Mutational analysis of a helical minibinder against a NIPSNAP domain-containing protein

The surface covered by the binder was a largely helical patch, bordered by strand and loop residues, on a NIPSNAP domain-containing protein from Gammaproteobacteria. It combined nonpolar side chains with arginines and accessible backbone groups. All structures and outcomes described here came from calculation, and no statement about binding rests on experiment.

Target sequence: MTGGRRMIYEIRNYHYEPSAMTAYRTWATDIALPYIREHLDLVGFWVNLDEPPEVNGKPQDDLGCATVTWILRWDDIETRHSVMSRVFANDEWRSIMGRNPGVENYHRTEAKFAEQL

Starting minibinder, 71 residues: GKEEAKKIVESFAKEAQAYKEEVAAKPKPSKEEKKLVLILLFQYQDIRGGSPESIKAFKELRKEAKEISAK

Folding the sequences together gives this model.
């Protein structure tokens, strides 16, 4: 039936500066993730192990693989746009970002929207 | 919904642009002022969407934020 509910997923990948990842882990764990968990339907939030990534095929760019990945779940894209605007365009998130080890360390950020098979 | 989210993004973009212009006018902005410009850039990046207008605004903000950081 076409009326079944299908969630969508937002897959976010960051190329955060590898030398700053220790501080990033602390900031994310202690400060950002409590806020994210409170306001968003977080599927997971991962940072890379020291294990070298396994890459085949054409390189995406000279930054290598993303160092941070996190996934959000949404009812639909309109809900995502509304909620993301309210959750991140405010003073509380601005204060949280002010404690980030350095916004200049985000060399590349991506967000893609996906359907679960 | 959609119109509400658009209004939030537009209001934020105006606030971010006004603050960036204020800081850019200073010959020697503080470290905290430079940092806040970068934070506003990142907040905008999270909410802006993919429209041509928002992408153009983001590119301008990023270019000017680099110039401010170099002061």
């Amino acid at each position: 039936m076409t009326g079944g509910r299908r969630m969508i997923y937002e897959i976010r990948n960051y190329h955060y500066e590898p030398s700053a990842m220790t501080a990033y882990r602390t900031w994310a764990t202690d400060i950002a993730l409590p806020y994210i968990r409170e306001h968003l339907d977080l599927v997971g939030f991962w940072v890379n192990l020291d294990e070298p990534p396994e890459v085949n095929g054409k390189p995406q760019d000279d930054l290598g693989c993303a160092t941070v990945t996190w996934i959000l779940r949404w009812d639909d894209i309109e809900t995502r746009h509304s909620v993301m605007s309210r959750v991140f365009a405010n003073d509380e998130w601005r204060s949280i970002m002010g404690r980030n080890p350095g916004v200049e360390n985000y060399h590349r950020t991506e967000a893609k929207f996906a359907e679960q098979l | 919904g959609k119109e509400e989210a658009k209004k939030i993004v537009e209001s934020f973009a105006k606030e971010a642009q006004a603050y960036k212009e204020e800081v850019a006018a200073k010959p020697k902005p503080s470290k905290e002022e430079k940092k806040l410009v970068l934070i506003l850039l990142f907040q905008y990046q999270d909410i802006r969407g993919g429209s041509p207008e928002s992408i153009k605004a983001f590119k301008e903000l990023r270019k000017e934020a680099k110039e401010i950081s170099a002061k």

In the starting model, the binder's second helix supplied most of the interface, from K35 to I47, while its first helix contributed I8, F12 and E15. Each trial mutated the running best, initially this design, and was compared with it.

Trial 1, L40E/F42V, gave a large predicted loss. Binder L40 had rested against target R94, and F42 against target V103 and Y106, but the variant could not be placed reliably. Valine may have been too short for that nonpolar patch, although its effect could not be separated from that of the new charge at position 40.

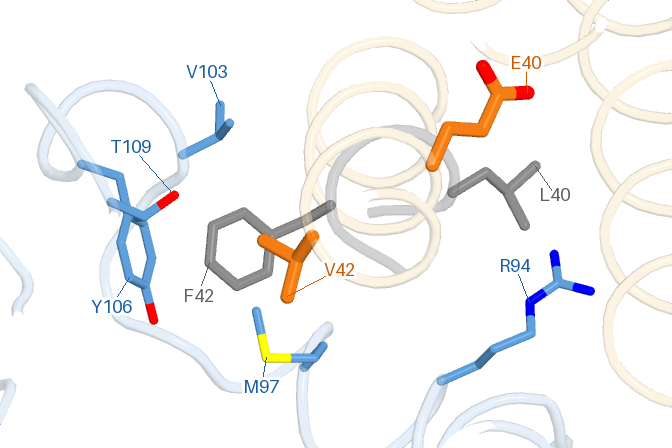
L40E/F42V near target R94, V103 and Y106, with old side chains in gray, new ones in orange and target residues in blue. In every panel, a dashed line is a polar contact in that particular model; the text follows the consensus of the predictions, so the two can differ.

In trial 2, I39S was strongly disfavored by the calculation. Binder I39 had lain against target R94 and M97, and with serine no dependable binding mode emerged. A small polar side chain probably could not cover the methionine and the aliphatic stem of the arginine.

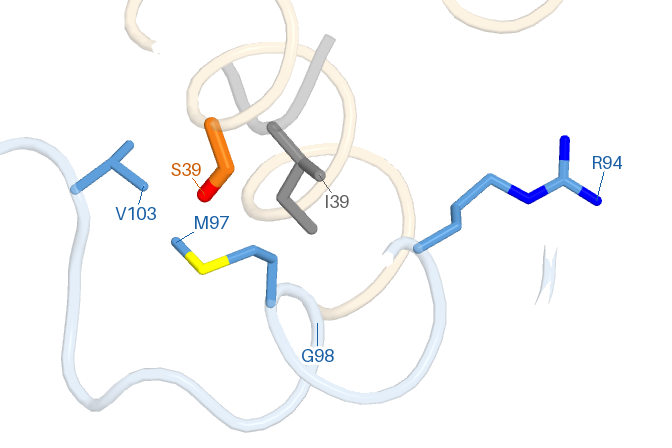
I39S beside target R94, M97, G98 and V103.

Trial 3, E4P, produced a predicted loss. Binder E4 had only grazed target S82, and proline made no lasting contact. With so little contact at stake, the cost may have come from proline disturbing the start of the first helix.

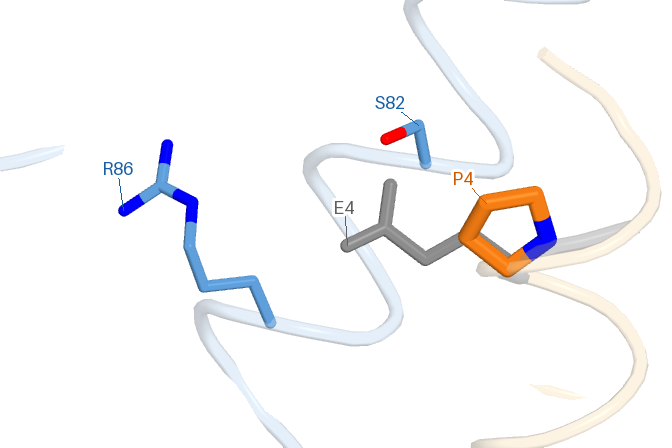
E4P with target S82 and R86.

The calculation disfavored E4Y/F42I in trial 4. The pair altered the binder's marginal contact with target S82 and removed the ring that met V103 and Y106, leaving the complex uncertain. Like valine, isoleucine branches close to the backbone and may have fitted position 42 poorly, but the tyrosine could also have contributed.

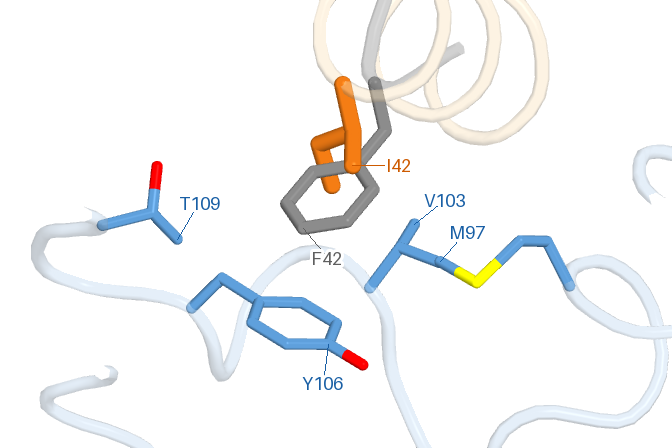
F42I among target M97, V103, Y106 and T109.

Trial 5 combined I39L/L40D, and the predicted loss was large. Both original binder residues had leaned on target R94, with I39 also reaching M97, whereas the variant found no convincing placement. Leucine changed the shape at position 39, and aspartate is short and a poor helix former, so either could have undermined the packing.

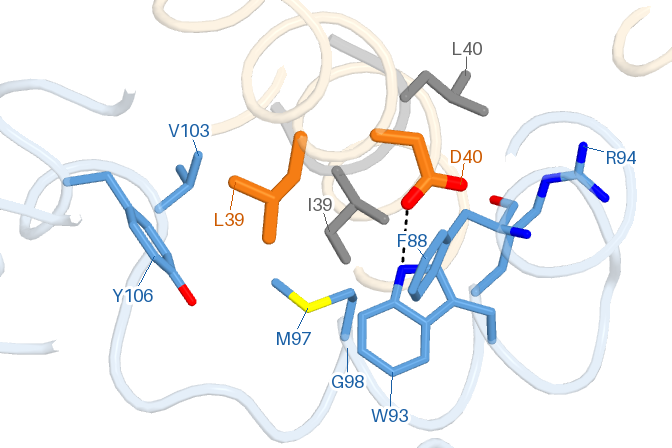
I39L/L40D with target W93, R94, M97 and V103.

In trial 6, G1Y/A5Y was disfavored by the calculation. The binder's terminal G1 had brushed target S82, and A5 in the first helix had lightly touched H81, S82 and S85. The variant's position was unresolved, so crowding by the larger rings remained only a possibility.

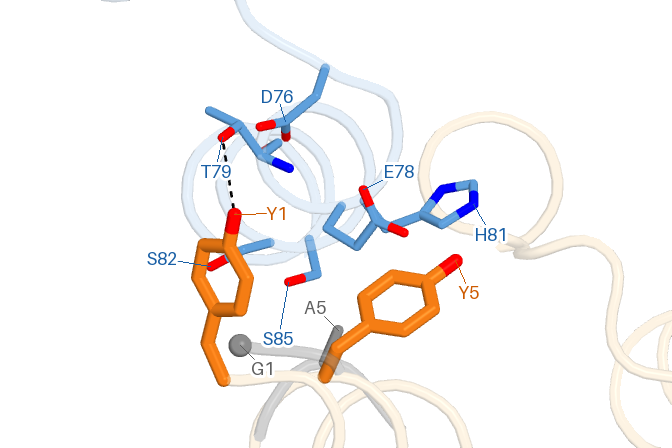
G1Y/A5Y near target E78, H81, S82 and S85.

Trial 7, E15S/D46P, led to a large predicted loss. Binder E15 had formed a salt bridge with target R94, and D46 with R12 on a target strand. Both charges were removed, and no trustworthy complex was obtained. Proline, which lacks the amide hydrogen needed within a helix, may also have distorted the second helix.

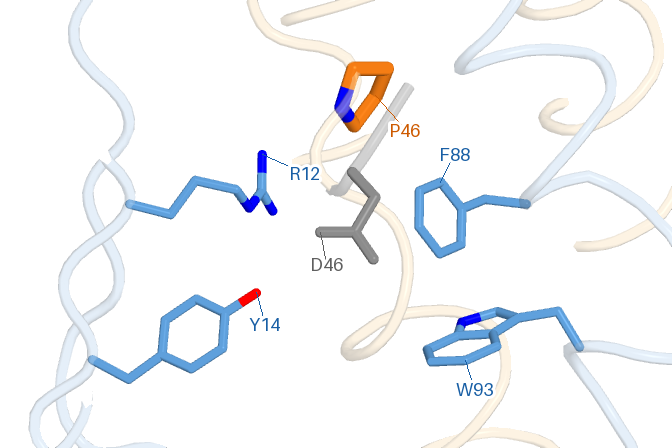
D46P, with the variant laid onto the earlier design's pose, near target R12, Y14, F88 and W93.

Trial 8, L36E/F42L, gave a predicted gain. Binder L36 had packed against target R94, and glutamate kept that contact while adding a salt bridge. L42 retained the phenylalanine's contacts with target V103 and Y106 and also reached M97. Nearby, binder L38 gained contact with target E104 and I39 with V103, although Q45 lost its hydrogen bond to target T109. Charge pairing and a closer nonpolar fit plausibly outweighed that bond, but neither mutation was tested alone. Both were carried forward.

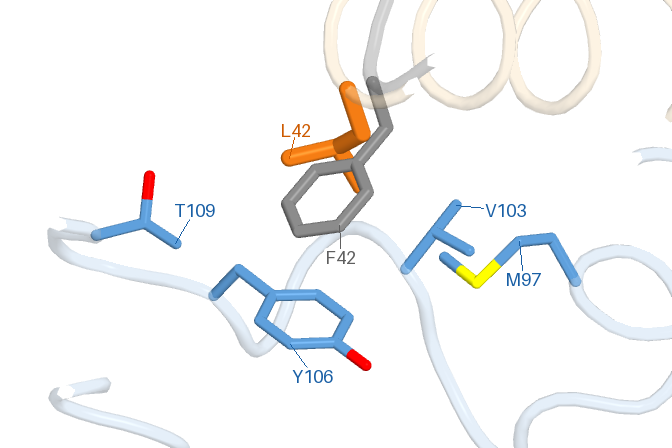
F42L among target M97, V103, Y106 and T109.

In trial 9, the calculation strongly disfavored I39W/Q45Y. Binder I39 had been nestled among target R94, M97 and V103, while Q45 only skimmed T109. The variant had no reliable orientation. Tryptophan was probably too large for the site, though the tyrosine's part was unknown.

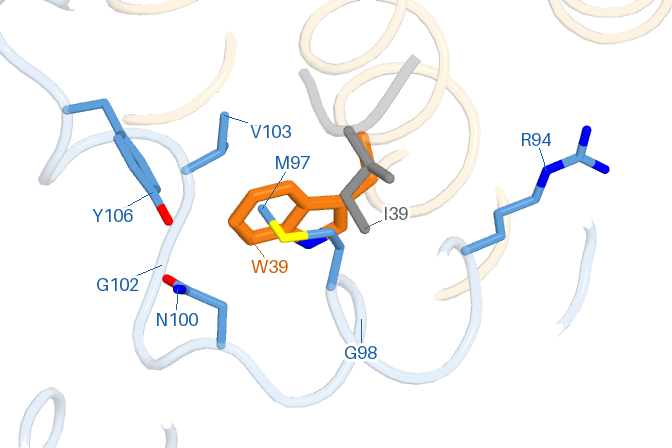
I39W with target R94, M97, G98 and V103.

Trial 10, I8V/L38P, brought a large predicted loss. Binder I8 had contacted target S85, and L38 had covered V103 and E104, but the new contacts could not be assigned with confidence. Proline within the main interface helix was a likely cause, perhaps compounded by the shorter side chain at position 8.

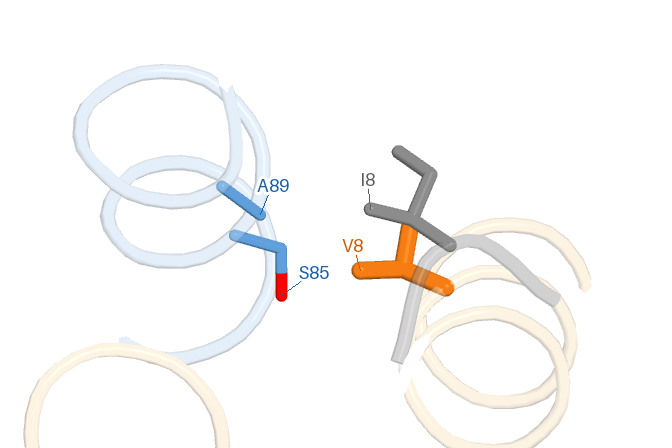
I8V, with the variant superimposed on the earlier design's pose, beside target S85 and A89.

L42P, in trial 11, was strongly disfavored by the calculation. The binder's leucine had met target M97, V103 and Y106, and its replacement left no credible docking arrangement. Proline presumably both removed that packing and strained the helix.

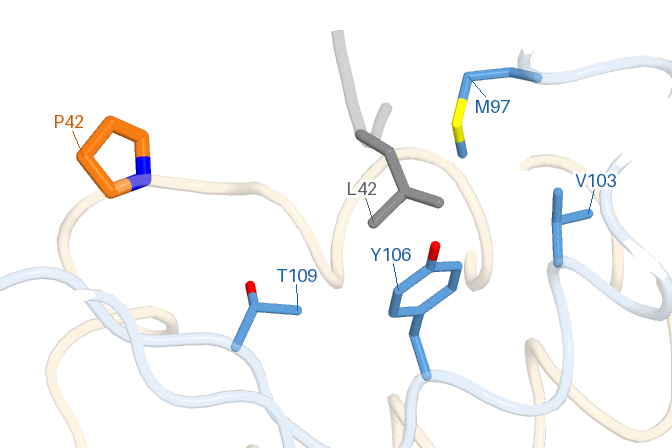
L42P, with the variant laid onto the earlier design's pose, near target M97, V103 and Y106.

Trial 12, L40Q/I47V, resulted in a predicted loss. Binder position 40 still touched target R94, and position 47 still touched S85, F88 and A89. The unchanged partners did not explain the result, although both mutations reduced the nonpolar surface available for packing.

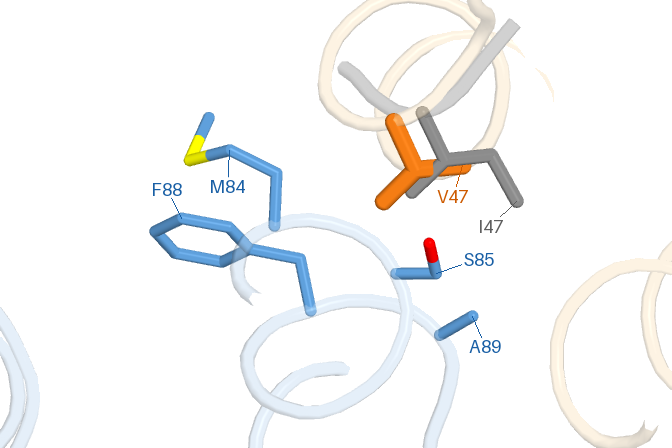
I47V beside target M84, S85, F88 and A89.

In trial 13, F12W incurred a large predicted loss. Binder F12 had sat against target A89, whereas the tryptophan variant could not be positioned with any certainty. The larger ring system may not have fitted between the first helix and this target loop.

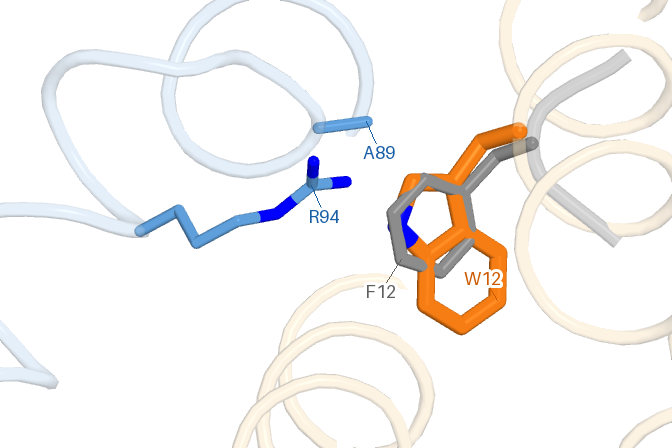
F12W with target A89 and R94.

Trial 14, K35Q, was favored by the calculation. Binder K35 had packed against target G98 and hydrogen-bonded to its backbone, while glutamine merely grazed V103. These contacts did not account for the gain, though removing a positive charge from the helix facing target R94 might have helped. K35Q joined the running best.

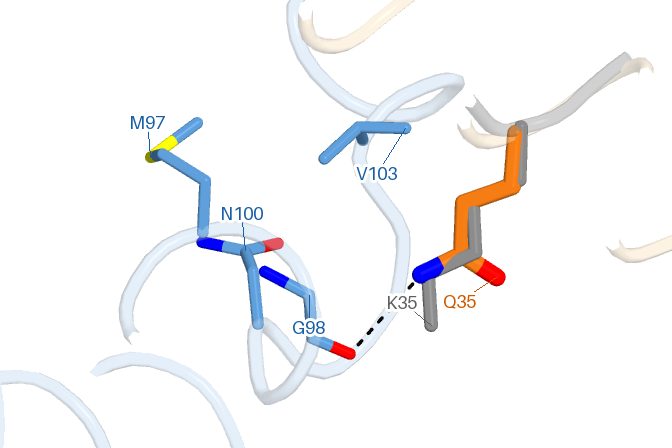
K35Q near target M97, G98, N100 and V103.

Trial 15, Q43S/I47N, gave a large predicted loss. Binder Q43 had hydrogen-bonded to target R94 and to the backbone of F88 and N90, while lying against W93 and R94. Binder I47 had covered target S85, F88 and A89. No well-defined complex remained, perhaps because serine could not span the same distance, because asparagine was too polar, or both.

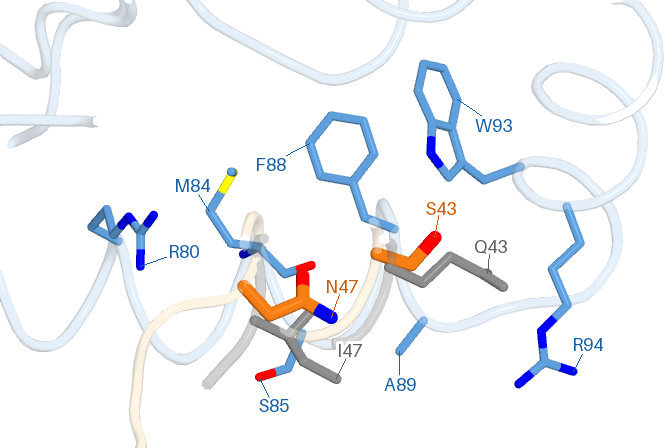
Q43S/I47N with target S85, F88, A89, W93 and R94.

The calculation strongly disfavored I39Y in trial 16. The binder's packing against target R94, M97 and V103 gave way to an uncertain placement. Taken with I39S, this suggested that the site needed a nonpolar side chain of about isoleucine's size and shape.

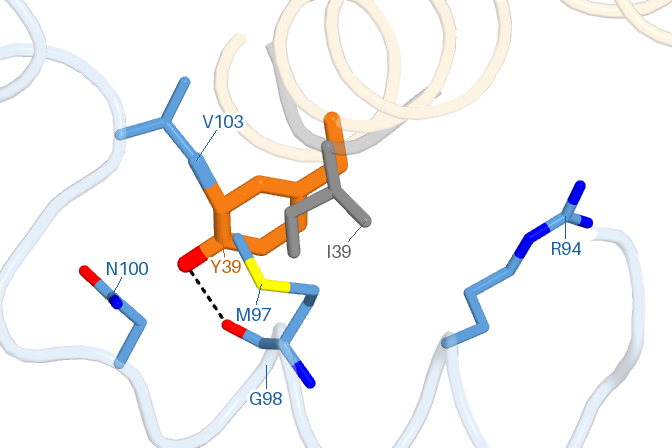
I39Y among target R94, M97, G98 and V103.

Trial 17, S54A, produced a large predicted loss. This position lay in the binder's third helix, and neither residue made sustained contact with the target. The contacts thus offered no explanation, and an effect on the binder's own fold was only conjecture.

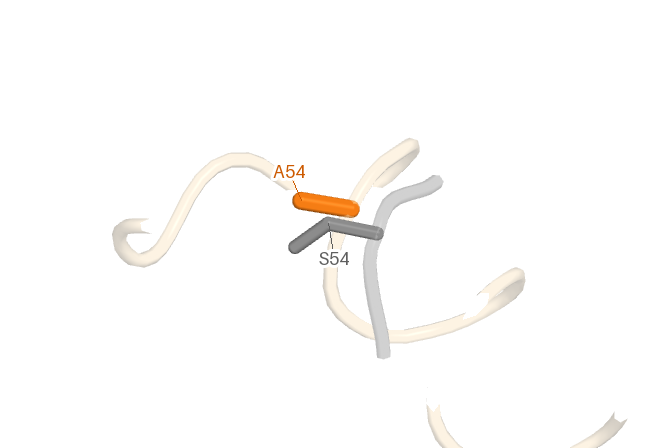
S54A, with no target residue close enough to be drawn.

In trial 18, K20M/L40Y yielded a predicted gain. Binder Y40 lay against target R94, as leucine had, while position 20 in the first helix had no persistent target contact before or after. Elsewhere, binder K2 gained contact with target E78. An aromatic ring can offer arginine a broad, favorable surface, but an indirect contribution from methionine could not be excluded. Both mutations were retained.

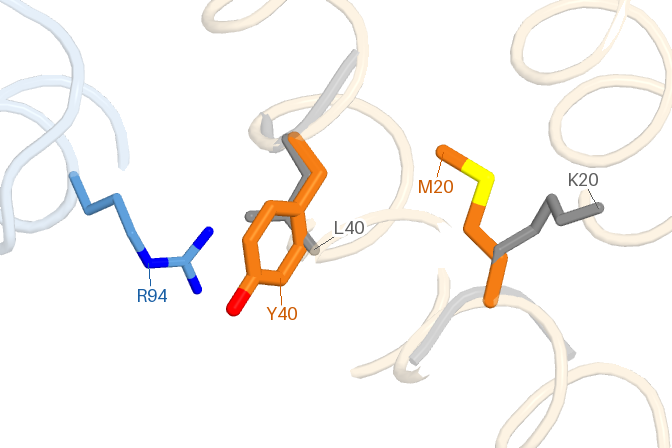
K20M/L40Y with target R94.

Trial 19, F12Y, was strongly disfavored by the calculation. Tyrosine preserved the contact with target A89 and added a hydrogen bond to R94, but binder Q43 lost its bond to the backbone of target N90. The added hydroxyl may have disturbed the arrangement around Q43. As with F12W, position 12 appeared intolerant of anything larger than phenylalanine.

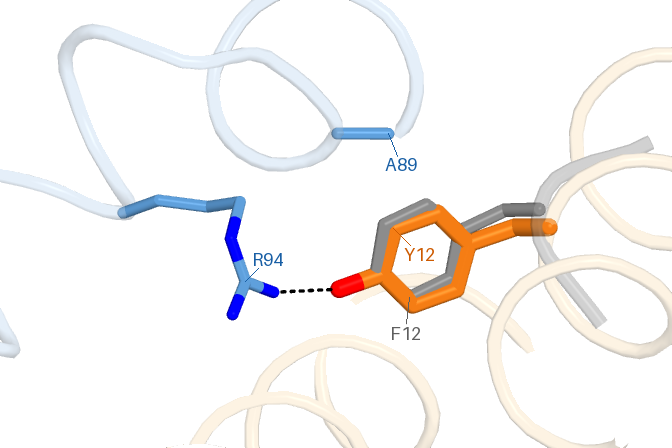
F12Y beside target A89 and R94.

The best design overall was that of trial 18, which carried K20M/K35Q/L36E/L40Y/F42L. It showed a large predicted gain over the start, and its interface was modelled with confidence. In that model, binder Q35 hydrogen-bonded to the backbone of target G98, and the starting salt bridge from binder E15 to target R94 was no longer evident.

Final sequence: GKEEAKKIVESFAKEAQAYMEEVAAKPKPSKEEKQEVLIYLLQYQDIRGGSPESIKAFKELRKEAKEISAK

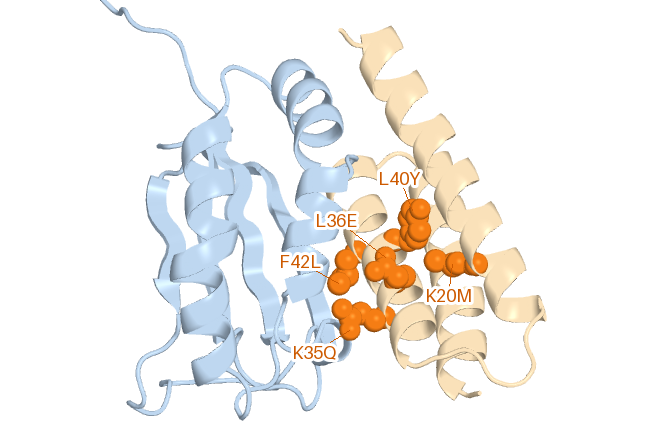
The whole final complex, with the target in pale blue, the binder in pale orange and side chains that differ from the start as orange spheres.

Against this target, the predictions favored an unbroken helix that surrounded R94 and covered the nonpolar patches on either side. Target R94 was met by glutamate at binder position 36, tyrosine at 40 and glutamine at 43, the last also reaching the backbone of F88 and N90. Medium-sized aliphatic residues, binder L38, I39 and L42, suited the patch around target M97, V103 and Y106, with glutamine preferred to lysine at neighboring position 35. On the other side, binder I8, F12 and I47 covered the patch of target S85, F88 and A89, while D46 paired with target R12. Many of these preferences rested on paired mutations, with the most direct evidence at positions 12, 35 and 39. The predictions argued against helical prolines, small polar or bulky aromatic residues at 39, larger side chains at 12 and, for unexplained reasons, alanine at 54. Acidic or amide residues at 40 and valine or isoleucine at 42 were also disfavored, though tested only in combination.